Substitutions in an antibody Fv modelled against translation initiation factor IF-3

Target, IF-3 from Pseudomonadota (possibly a single domain): MPNAEPPVCKIIDLGKLKYQSRKKASETRRKQKTFEVKEIKIRPNIDTHDYTVKMRAVARFLDEGDKVRITLRFRGREMAHQDLGMKLLEHVKRDSANIAKIESEPKLEGRQMMMILAPR

Starting Fv: VH: QVQLVESGGGVVQPGRSLRLSCAASGFTFSSYAMHWVRQTPDRGLEWVAIIYDDGNLKFYADSVKGRFTISRDNYKNTLYLQMNSLRAEDTAVYFCARAMAVRGSKFLMEYWGQGTLVTVSS VL: DIQMTQSPSTLSASVGDRVTITCRASQSVSNYLAWYQQKPGKAPKLLIYKASNLHTGVPSRFSGSGSGTEFTLTISGLQPDDFVTYYCLQAYDTATFGQGTKVEIK

Modelled complex:
């Protein structure tokens, strides 16, 4: 805002100045994007086709500036194969390395394993 | 000035292989995702593949998955398309294209090369 | 896959006319829609990106609008060089081109 005080005729136009200031603030707020954390859920037994579909979504969210929480839930006896879940999330890390940085490393929390990727 | 120059097109028999090259200049090649797109008079424009900046992430159209491999050499500023098990329907003009740098634009193709013709026929 | 349908396939017009080309997506593509112009024997040239943004160097007679599933390219005052083919592209999930619209001189 370059003007500190308007002259007398600018005082008469105070309504216009307030309107223009409010309009500019609204335009700035519209241009400001609130980035989100998007959740992508995968299963330990995901096949190659579904993995590719999930990775396209991961790449799109990161390209938009969003963070991605990747969640892998174990059901029943799948808990015996936690190392396979970790290997899957390490694969996601490798595939996303050039478009993402790791905000939260893969970790087990109850019956789910998760990681958070952030845009580079 | 951005320049993309494709080469390697030609006439080949079905079942054979061909490798296309795209020489890039006038921009920092390693900072952009790159695409191959093909065109025929009857089917129009068809996206073929994308390769991300450092080459680790790639996606393919279903029509070429398993037969075509996109790759890049960021030291040589060159994009490649290895086409194996070629079929008559792969006959097209092949363009390389550079993605936009605008957010959400990895599949928005900003600058294109002149194209190279691939003819697959007996 | 996201299908893109352009209409009309062919459009006859005169220099100076205002013309409209429509592109419909089989599912929402948000604003990830681009318009390309292609002259015979040449590569496509980007006109509009993100539905409504004019690419550098493109004349202001070209404009784009729409979001979601319906998009429009408008040319307000056709010039002789505009009688060529136009394509839309969705860029939301991979990329899919429309089949093209040829603008012909009446």
């Amino acid at each position: 805002m370059p003007n500190a005080e308007p002259p007398v005729c600018k005082i008469i136009d105070l309504g216009k100045l307030k309107y223009q200031s409010r309009k500019k603030a609204s335009e700035t707020r519209r241009k400001q994007k609130t980035f989100e954390v998007k959740e992508i859920k995968i299963r330990p037994n995901i096949d190659t086709h579904d993995y590719t579909v999930k990775m396209r979504a991961v790449a799109r969210f990161l390209d938009e500036g969003d963070k991605v929480r990747i969640t892998l839930r174990f059901r029943g006896r799948e808990m015996a194969h936690q190392d396979l879940g970790m290997k899957l999330l390490e694969h996601v890390k490798r595939d996303s390395a050039n478009i993402a940085k790791i905000e939260s490393e893969p970790k087990l929390e109850g019956r789910q394993m998760m990681m958070i990727l952030a845009p580079r | 000035q951005v320049q993309l120059v494709e080469s390697g097109g030609g006439v080949v028999q079905p079942g054979r292989s061909l490798r296309l090259s795209c020489a890039a200049s006038g921009f920092t090649f390693s900072s952009y995702a790159m695409h191959w797109v093909r065109q025929t008079p009857d089917r129009g424009l068809e996206w073929v593949a994308i390769i991300y900046d450092d080459g680790n992430l790639k996606f393919y159209a279903d029509s070429v998955k398993g037969r075509f491999t996109i790759s890049r050499d960021n030291y040589k500023n060159t994009l490649y398309l290895q086409m194996n098990s070629l079929r008559a329907e792969d006959t097209a003009v092949y363009f390389c294209a550079r993605a936009m740098a605008v957010r959400g634009s990895k599949f928005l193709m900003e600058y294109w090369g002149q194209g190279t013709l691939v003819t697959v026929s007996s | 896959d996201i299908q893109m349908t352009q209409s009309p396939s062919t459009l006859s017009a005169s220099v100076g006319d205002r013309v409209t080309i429509t592109c419909r997506a089989s599912q929402s593509v948000s604003n990830y829609l681009a318009w390309y112009q292609q002259k015979p024997g040449k590569a496509p040239k980007l006109l509009i990106y993100k539905a409504s943004n004019l690419h550098t160097g493109v004349p202001s007679r070209f404009s784009g609008s729409g979001s979601g599933t319906e998009f429009t390219l408008t040319i307000s005052g056709l010039q002789p060089d505009d009688f060529v083919t136009y394509y839309c592209l969705q860029a939301y999930d991979t990329a899919t081109f429309g089949q093209g619209t040829k603008v012909e001189i009446k």

All structures and binding effects described here are computed, not measured. HC and LC mark residues of the antibody's heavy and light chains, numbered sequentially along each sequence shown.

The site on the target comprises a helical face bearing T52, M55, R56, A59, R60, D63 and E64, together with loop residues including F35, N98 and I99. In the starting model, CDR-H2 reaches from target N98 and I99 across to T52, M55 and R56. CDR-H3 gathers around target D63, while the light chain meets target R56, R60 and E64. Each mutant is built on the running best, initially the starting Fv, and compared with it.

(1) HC D54K reverses the charge of a CDR-H2 residue that rests against target N98. This mutant's affinity is estimated to be higher than that of the starting Fv, and it becomes the running best. The lysine still touches target N98, HC N56 now joins it there, and HC K106 gains a salt bridge to target D63. The benefit may come from removing the carboxylate or from these adjustments elsewhere.

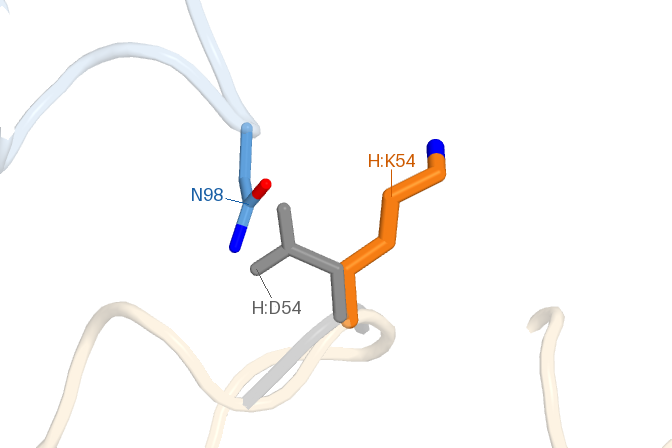
HC D54K beside target N98, with the old side chain in gray, the new one in orange and the target in blue. Here and below, any dashes link polar atoms that lie close in one sampled model; some don't hold up in repeat predictions, and the text doesn't count them.

(2) HC F59N puts a small polar amide in place of the CDR-H2 ring that lies against target T52, M55 and R56. The predicted verdict on binding is strongly unfavorable, and the substitution is dropped. The mutant cannot be placed reliably on the target, so its contacts are unknown. Asparagine probably cannot replace the broad nonpolar surface that the ring presents to the helix.

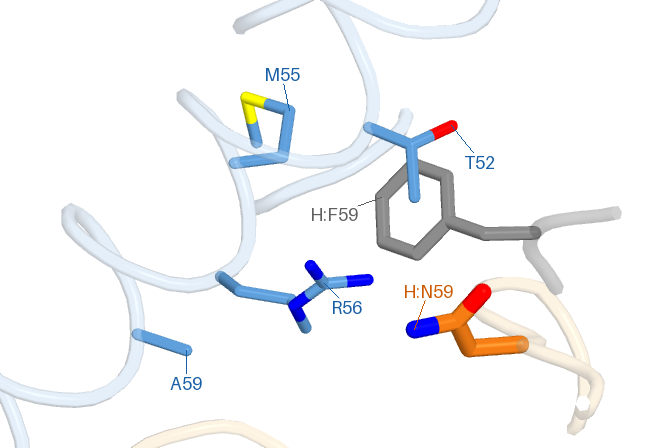
HC F59N with target T52, M55, R56 and A59.

(3) HC F59G removes the side chain covering target T52, M55 and R56 altogether. Introducing it is expected to lower binding sharply, and the running best stands. The model settles on no dependable binding geometry. Lost packing is the likely cause, perhaps compounded by the backbone flexibility of glycine.

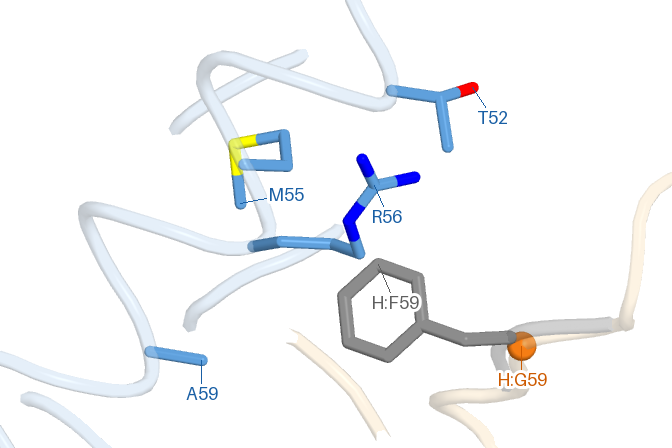
HC F59G, superimposed on the earlier design's pose, with target T52, M55, R56 and A59.

(4) LC D93N neutralizes the CDR-L3 aspartate that forms a salt bridge with target R56. After this substitution, the computed affinity is lower, so the aspartate stays. Asparagine still reaches target R56, but through a hydrogen bond. Because the two side chains are nearly the same shape, the result suggests that the charge itself contributes.

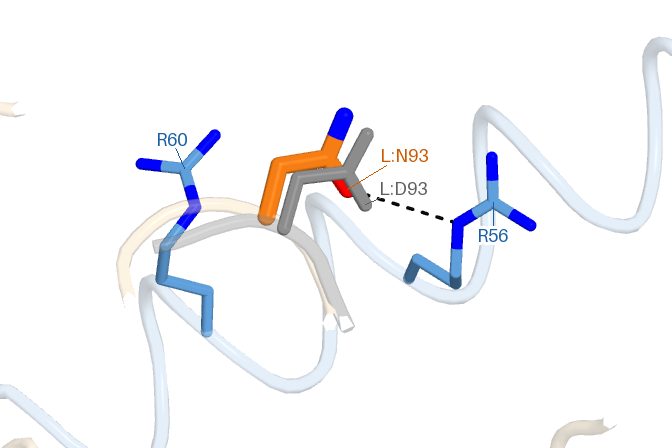
LC D93N with target R56 and R60.

(5) HC F59E places an acid where the phenyl ring meets target T52, M55 and R56. In the prediction, this mutant looks like a large step backward and is set aside. The Fv adopts a different pose, in which the glutamate touches target T52 and forms a salt bridge with R56 but has no contact with M55. An ion pair is apparently a poor exchange for nonpolar packing here.

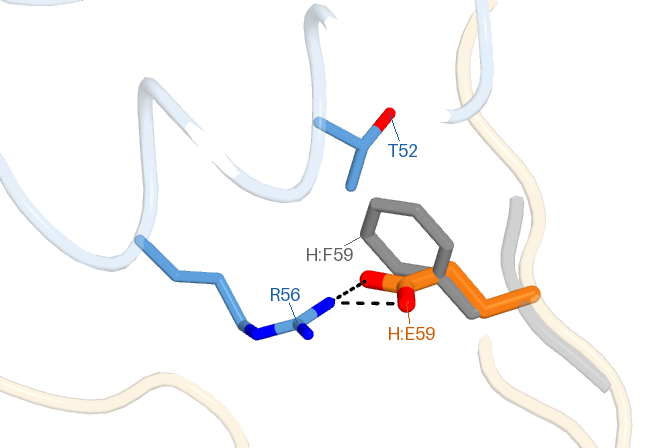
HC F59E with target T52 and R56, the earlier binder superimposed on the mutant's pose.

(6) HC F59Y adds only a hydroxyl to the ring contacting target T52, M55 and R56. Modelled binding deteriorates markedly versus the running best, which keeps its phenylalanine. Tyrosine retains only the contact with target R56. HC K54 also leaves target N98, and framework residue HC K65 is no longer near the like charge of target R56. Taken with the other replacements, this suggests a patch that needs a nonpolar ring and accommodates a polar tip poorly.

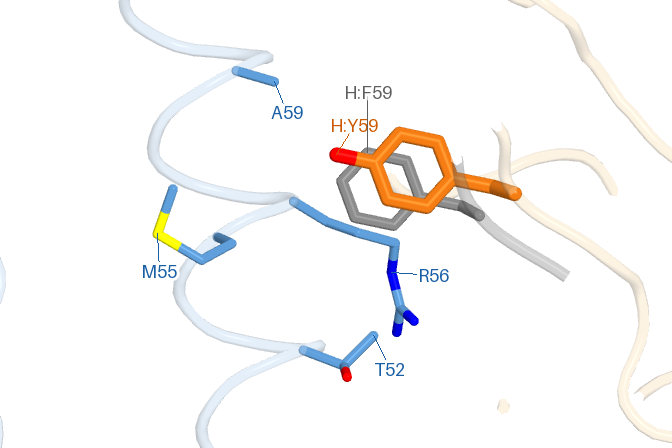
HC F59Y with target T52, M55, R56 and A59.

(7) HC K54Q exchanges the lysine lying against target N98 for a neutral amide. The mutant's affinity is estimated to be close to that of the running best, and lysine is retained. Glutamine keeps the contact with target N98, although HC N56 loses its own. A positive charge thus seems unnecessary, and the earlier gain may owe more to the departure of aspartate.

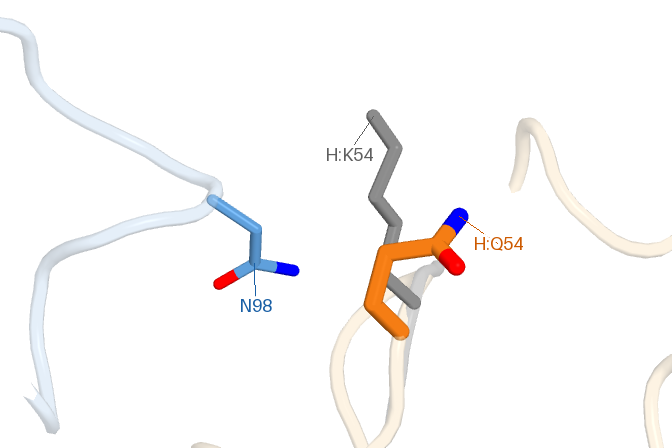
HC K54Q with target N98.

(8) HC G104N adds a side chain to the CDR-H3 glycine that is linked to target D63 by a backbone hydrogen bond. The computed verdict is unfavorable, and glycine stays. Asparagine only grazes target D63, and the neighboring HC R103 loses its packing against target E64. The loop probably relies on the small size or conformational freedom of glycine to approach the helix closely.

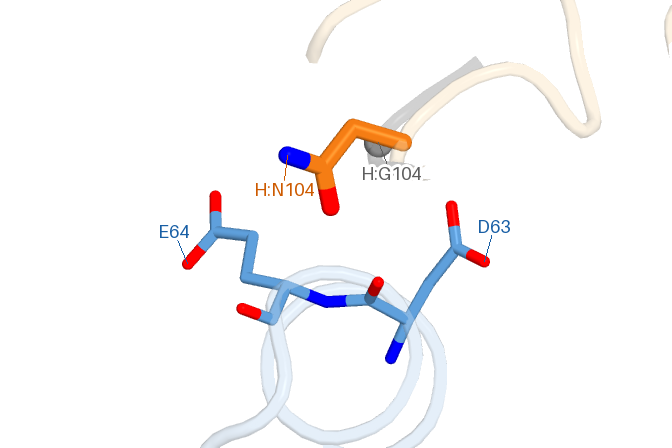
HC G104N with target D63 and E64.

(9) HC R103F substitutes an aromatic ring for the CDR-H3 arginine that leans on target F35 and E64. Introducing it is predicted to lower binding, and it is not carried forward. The pose shifts, leaving the ring against target R29 and E64. HC G104 and HC S105 lose their backbone hydrogen bonds to target D63, and HC N56 parts from target N98. A long, cationic side chain plausibly suits this acidic end of the helix better.

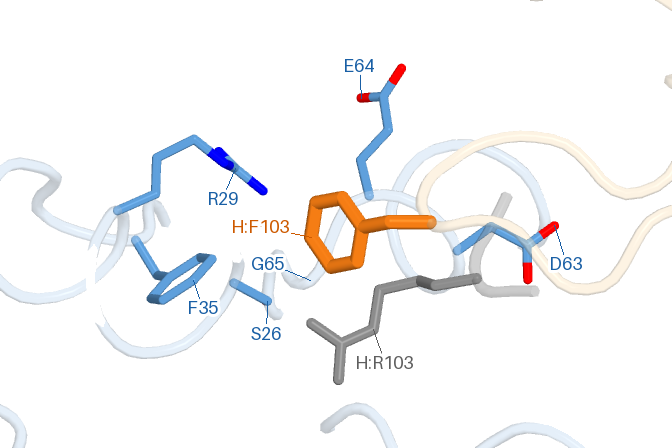
HC R103F with target S26, R29, F35, D63, E64 and G65.

(10) HC F107M + LC T94P changes a CDR-H3 residue with no persistent target contact and a CDR-L3 threonine that touches target R56. After the paired substitution, the predicted affinity is higher, and both changes enter the running best. The methionine likewise makes no lasting contact, and the proline remains against target R56. Elsewhere, HC R103 gains a hydrogen bond to the backbone of target E64, LC K50 forms a salt bridge with that glutamate, and LC Y32 settles against target R60. The salt bridge from HC K106 to target D63 is lost. Proline may stiffen its loop and methionine may alter internal packing, but neither is tested alone, so the credit cannot be assigned.

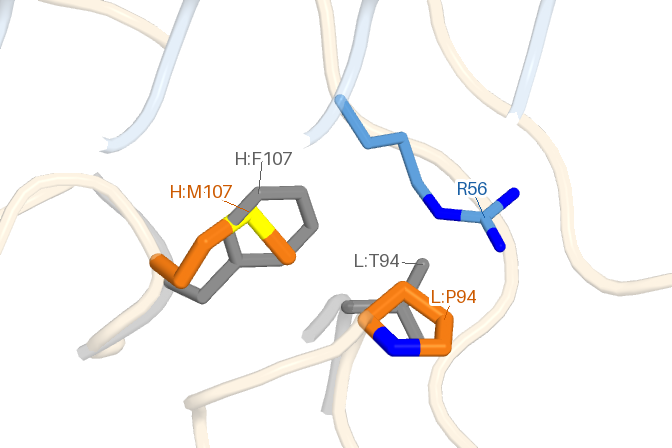
HC F107M + LC T94P with target R56.

(11) HC K54R keeps the positive charge of the residue touching target N98 but enlarges its end group. The mutant looks equivalent in predicted binding, so lysine remains. Arginine preserves the packing and adds a backbone hydrogen bond with target N98, while lying near the positive charge of target R120. These effects may cancel.

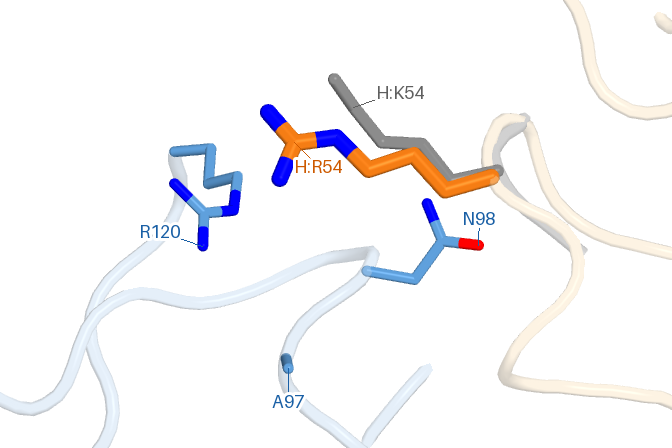
HC K54R with target A97, N98 and R120.

(12) HC L57V + HC G104D shortens a CDR-H2 leucine resting on target I99 and replaces the glycine whose backbone hydrogen-bonds to target D63. Computed binding deteriorates severely versus the running best, and neither change is kept. No trustworthy arrangement of the complex emerges. Aspartate could crowd the loop, as asparagine seems to, and also repel target D63 and E64, but the shorter valine may share responsibility.

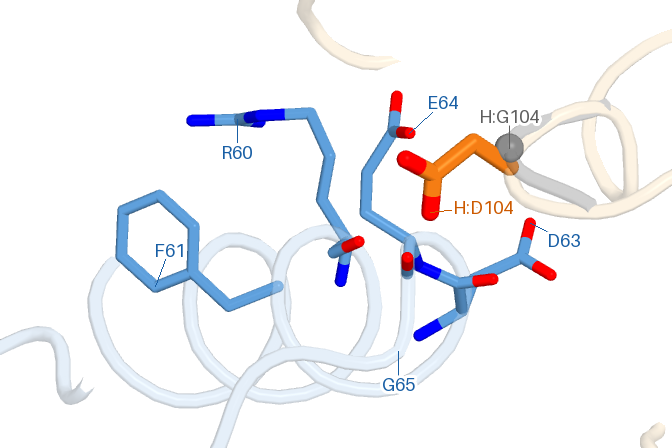
HC G104D, superimposed on the earlier design's pose, with target R60, F61, D63, E64 and G65.

(13) HC R103Y replaces the arginine that now both contacts target F35 and E64 and hydrogen-bonds to the E64 backbone. This mutant's affinity is estimated to be lower than that of the running best, and arginine is retained. Tyrosine lies against target E64 and G65, without the hydrogen bond or the F35 contact. Both aromatic replacements lose target F35, which suggests that the reach and charge of arginine matter more than bulk.

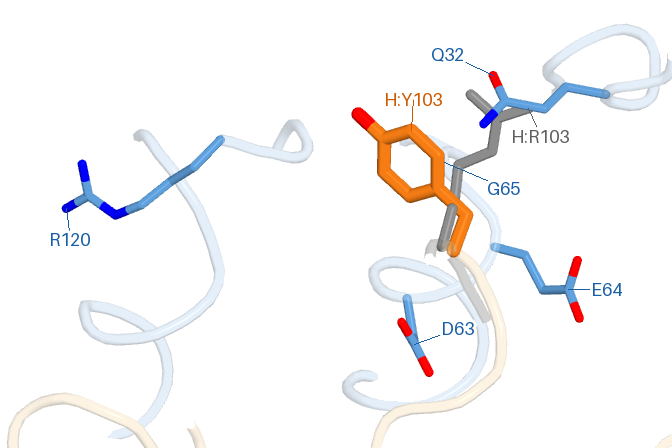
HC R103Y with target Q32, D63, E64, G65 and R120, the earlier binder superimposed on the mutant's pose.

(14) HC N56M puts a longer, nonpolar side chain in place of the CDR-H2 asparagine adjoining target N98. The predicted verdict is favorable, and the mutant becomes the running best. Methionine extends over target A97 as well as N98 and makes a backbone hydrogen bond with the latter. HC D53 also gains a hydrogen bond to target N98. The wider packing probably seats the loop more closely at this edge of the site.

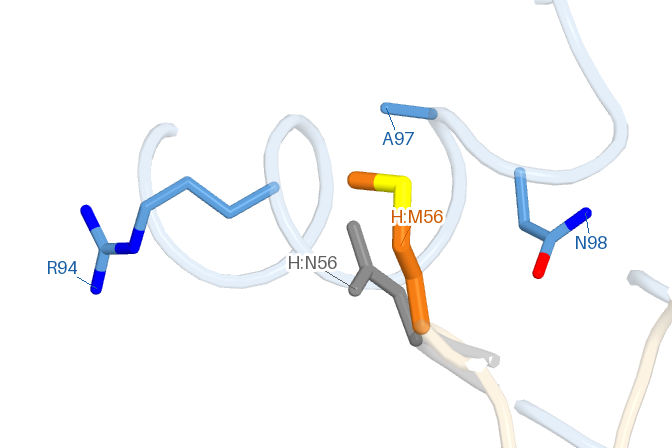
HC N56M with target R94, A97 and N98.

The best design overall is HC D54K + HC N56M + HC F107M + LC T94P. It is predicted to bind far better than the starting Fv, and its interface is modelled with confidence.

Final Fv: VH: QVQLVESGGGVVQPGRSLRLSCAASGFTFSSYAMHWVRQTPDRGLEWVAIIYDKGMLKFYADSVKGRFTISRDNYKNTLYLQMNSLRAEDTAVYFCARAMAVRGSKMLMEYWGQGTLVTVSS VL: DIQMTQSPSTLSASVGDRVTITCRASQSVSNYLAWYQQKPGKAPKLLIYKASNLHTGVPSRFSGSGSGTEFTLTISGLQPDDFVTYYCLQAYDPATFGQGTKVEIK

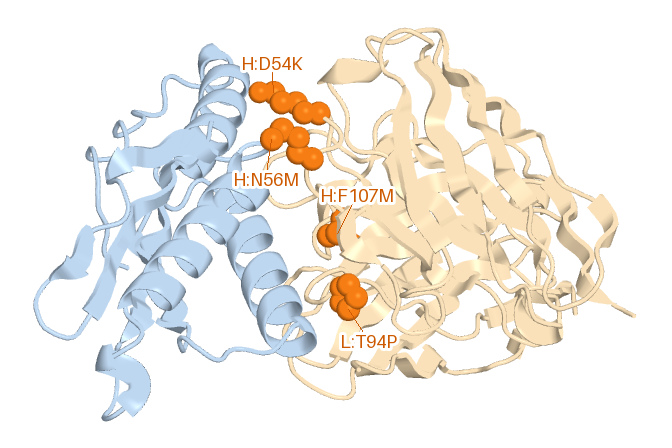
The final complex, with the target in pale blue, the Fv in pale orange and the side chains that differ from the start as orange spheres.

Against this target, the predictions favor a nonpolar anchor on the helix, with complementary charges nearby. Phenylalanine at HC 59 covers target T52, M55, R56 and A59, and aspartate at LC 93 pairs with target R56. At the acidic end of the helix, they favor arginine at HC 103 against target F35 and E64, and glycine at HC 104 for backbone hydrogen bonding to target D63. Near target A97 and N98, methionine is preferred to asparagine at HC 56, while lysine, glutamine and arginine serve about equally at HC 54. Methionine at HC 107 and proline at LC 94 are supported only as a pair. The predictions disfavor a small or polar residue at HC 59, even tyrosine, as well as a neutral amide at LC 93, an aromatic ring at HC 103, an added side chain at HC 104 and aspartate at HC 54.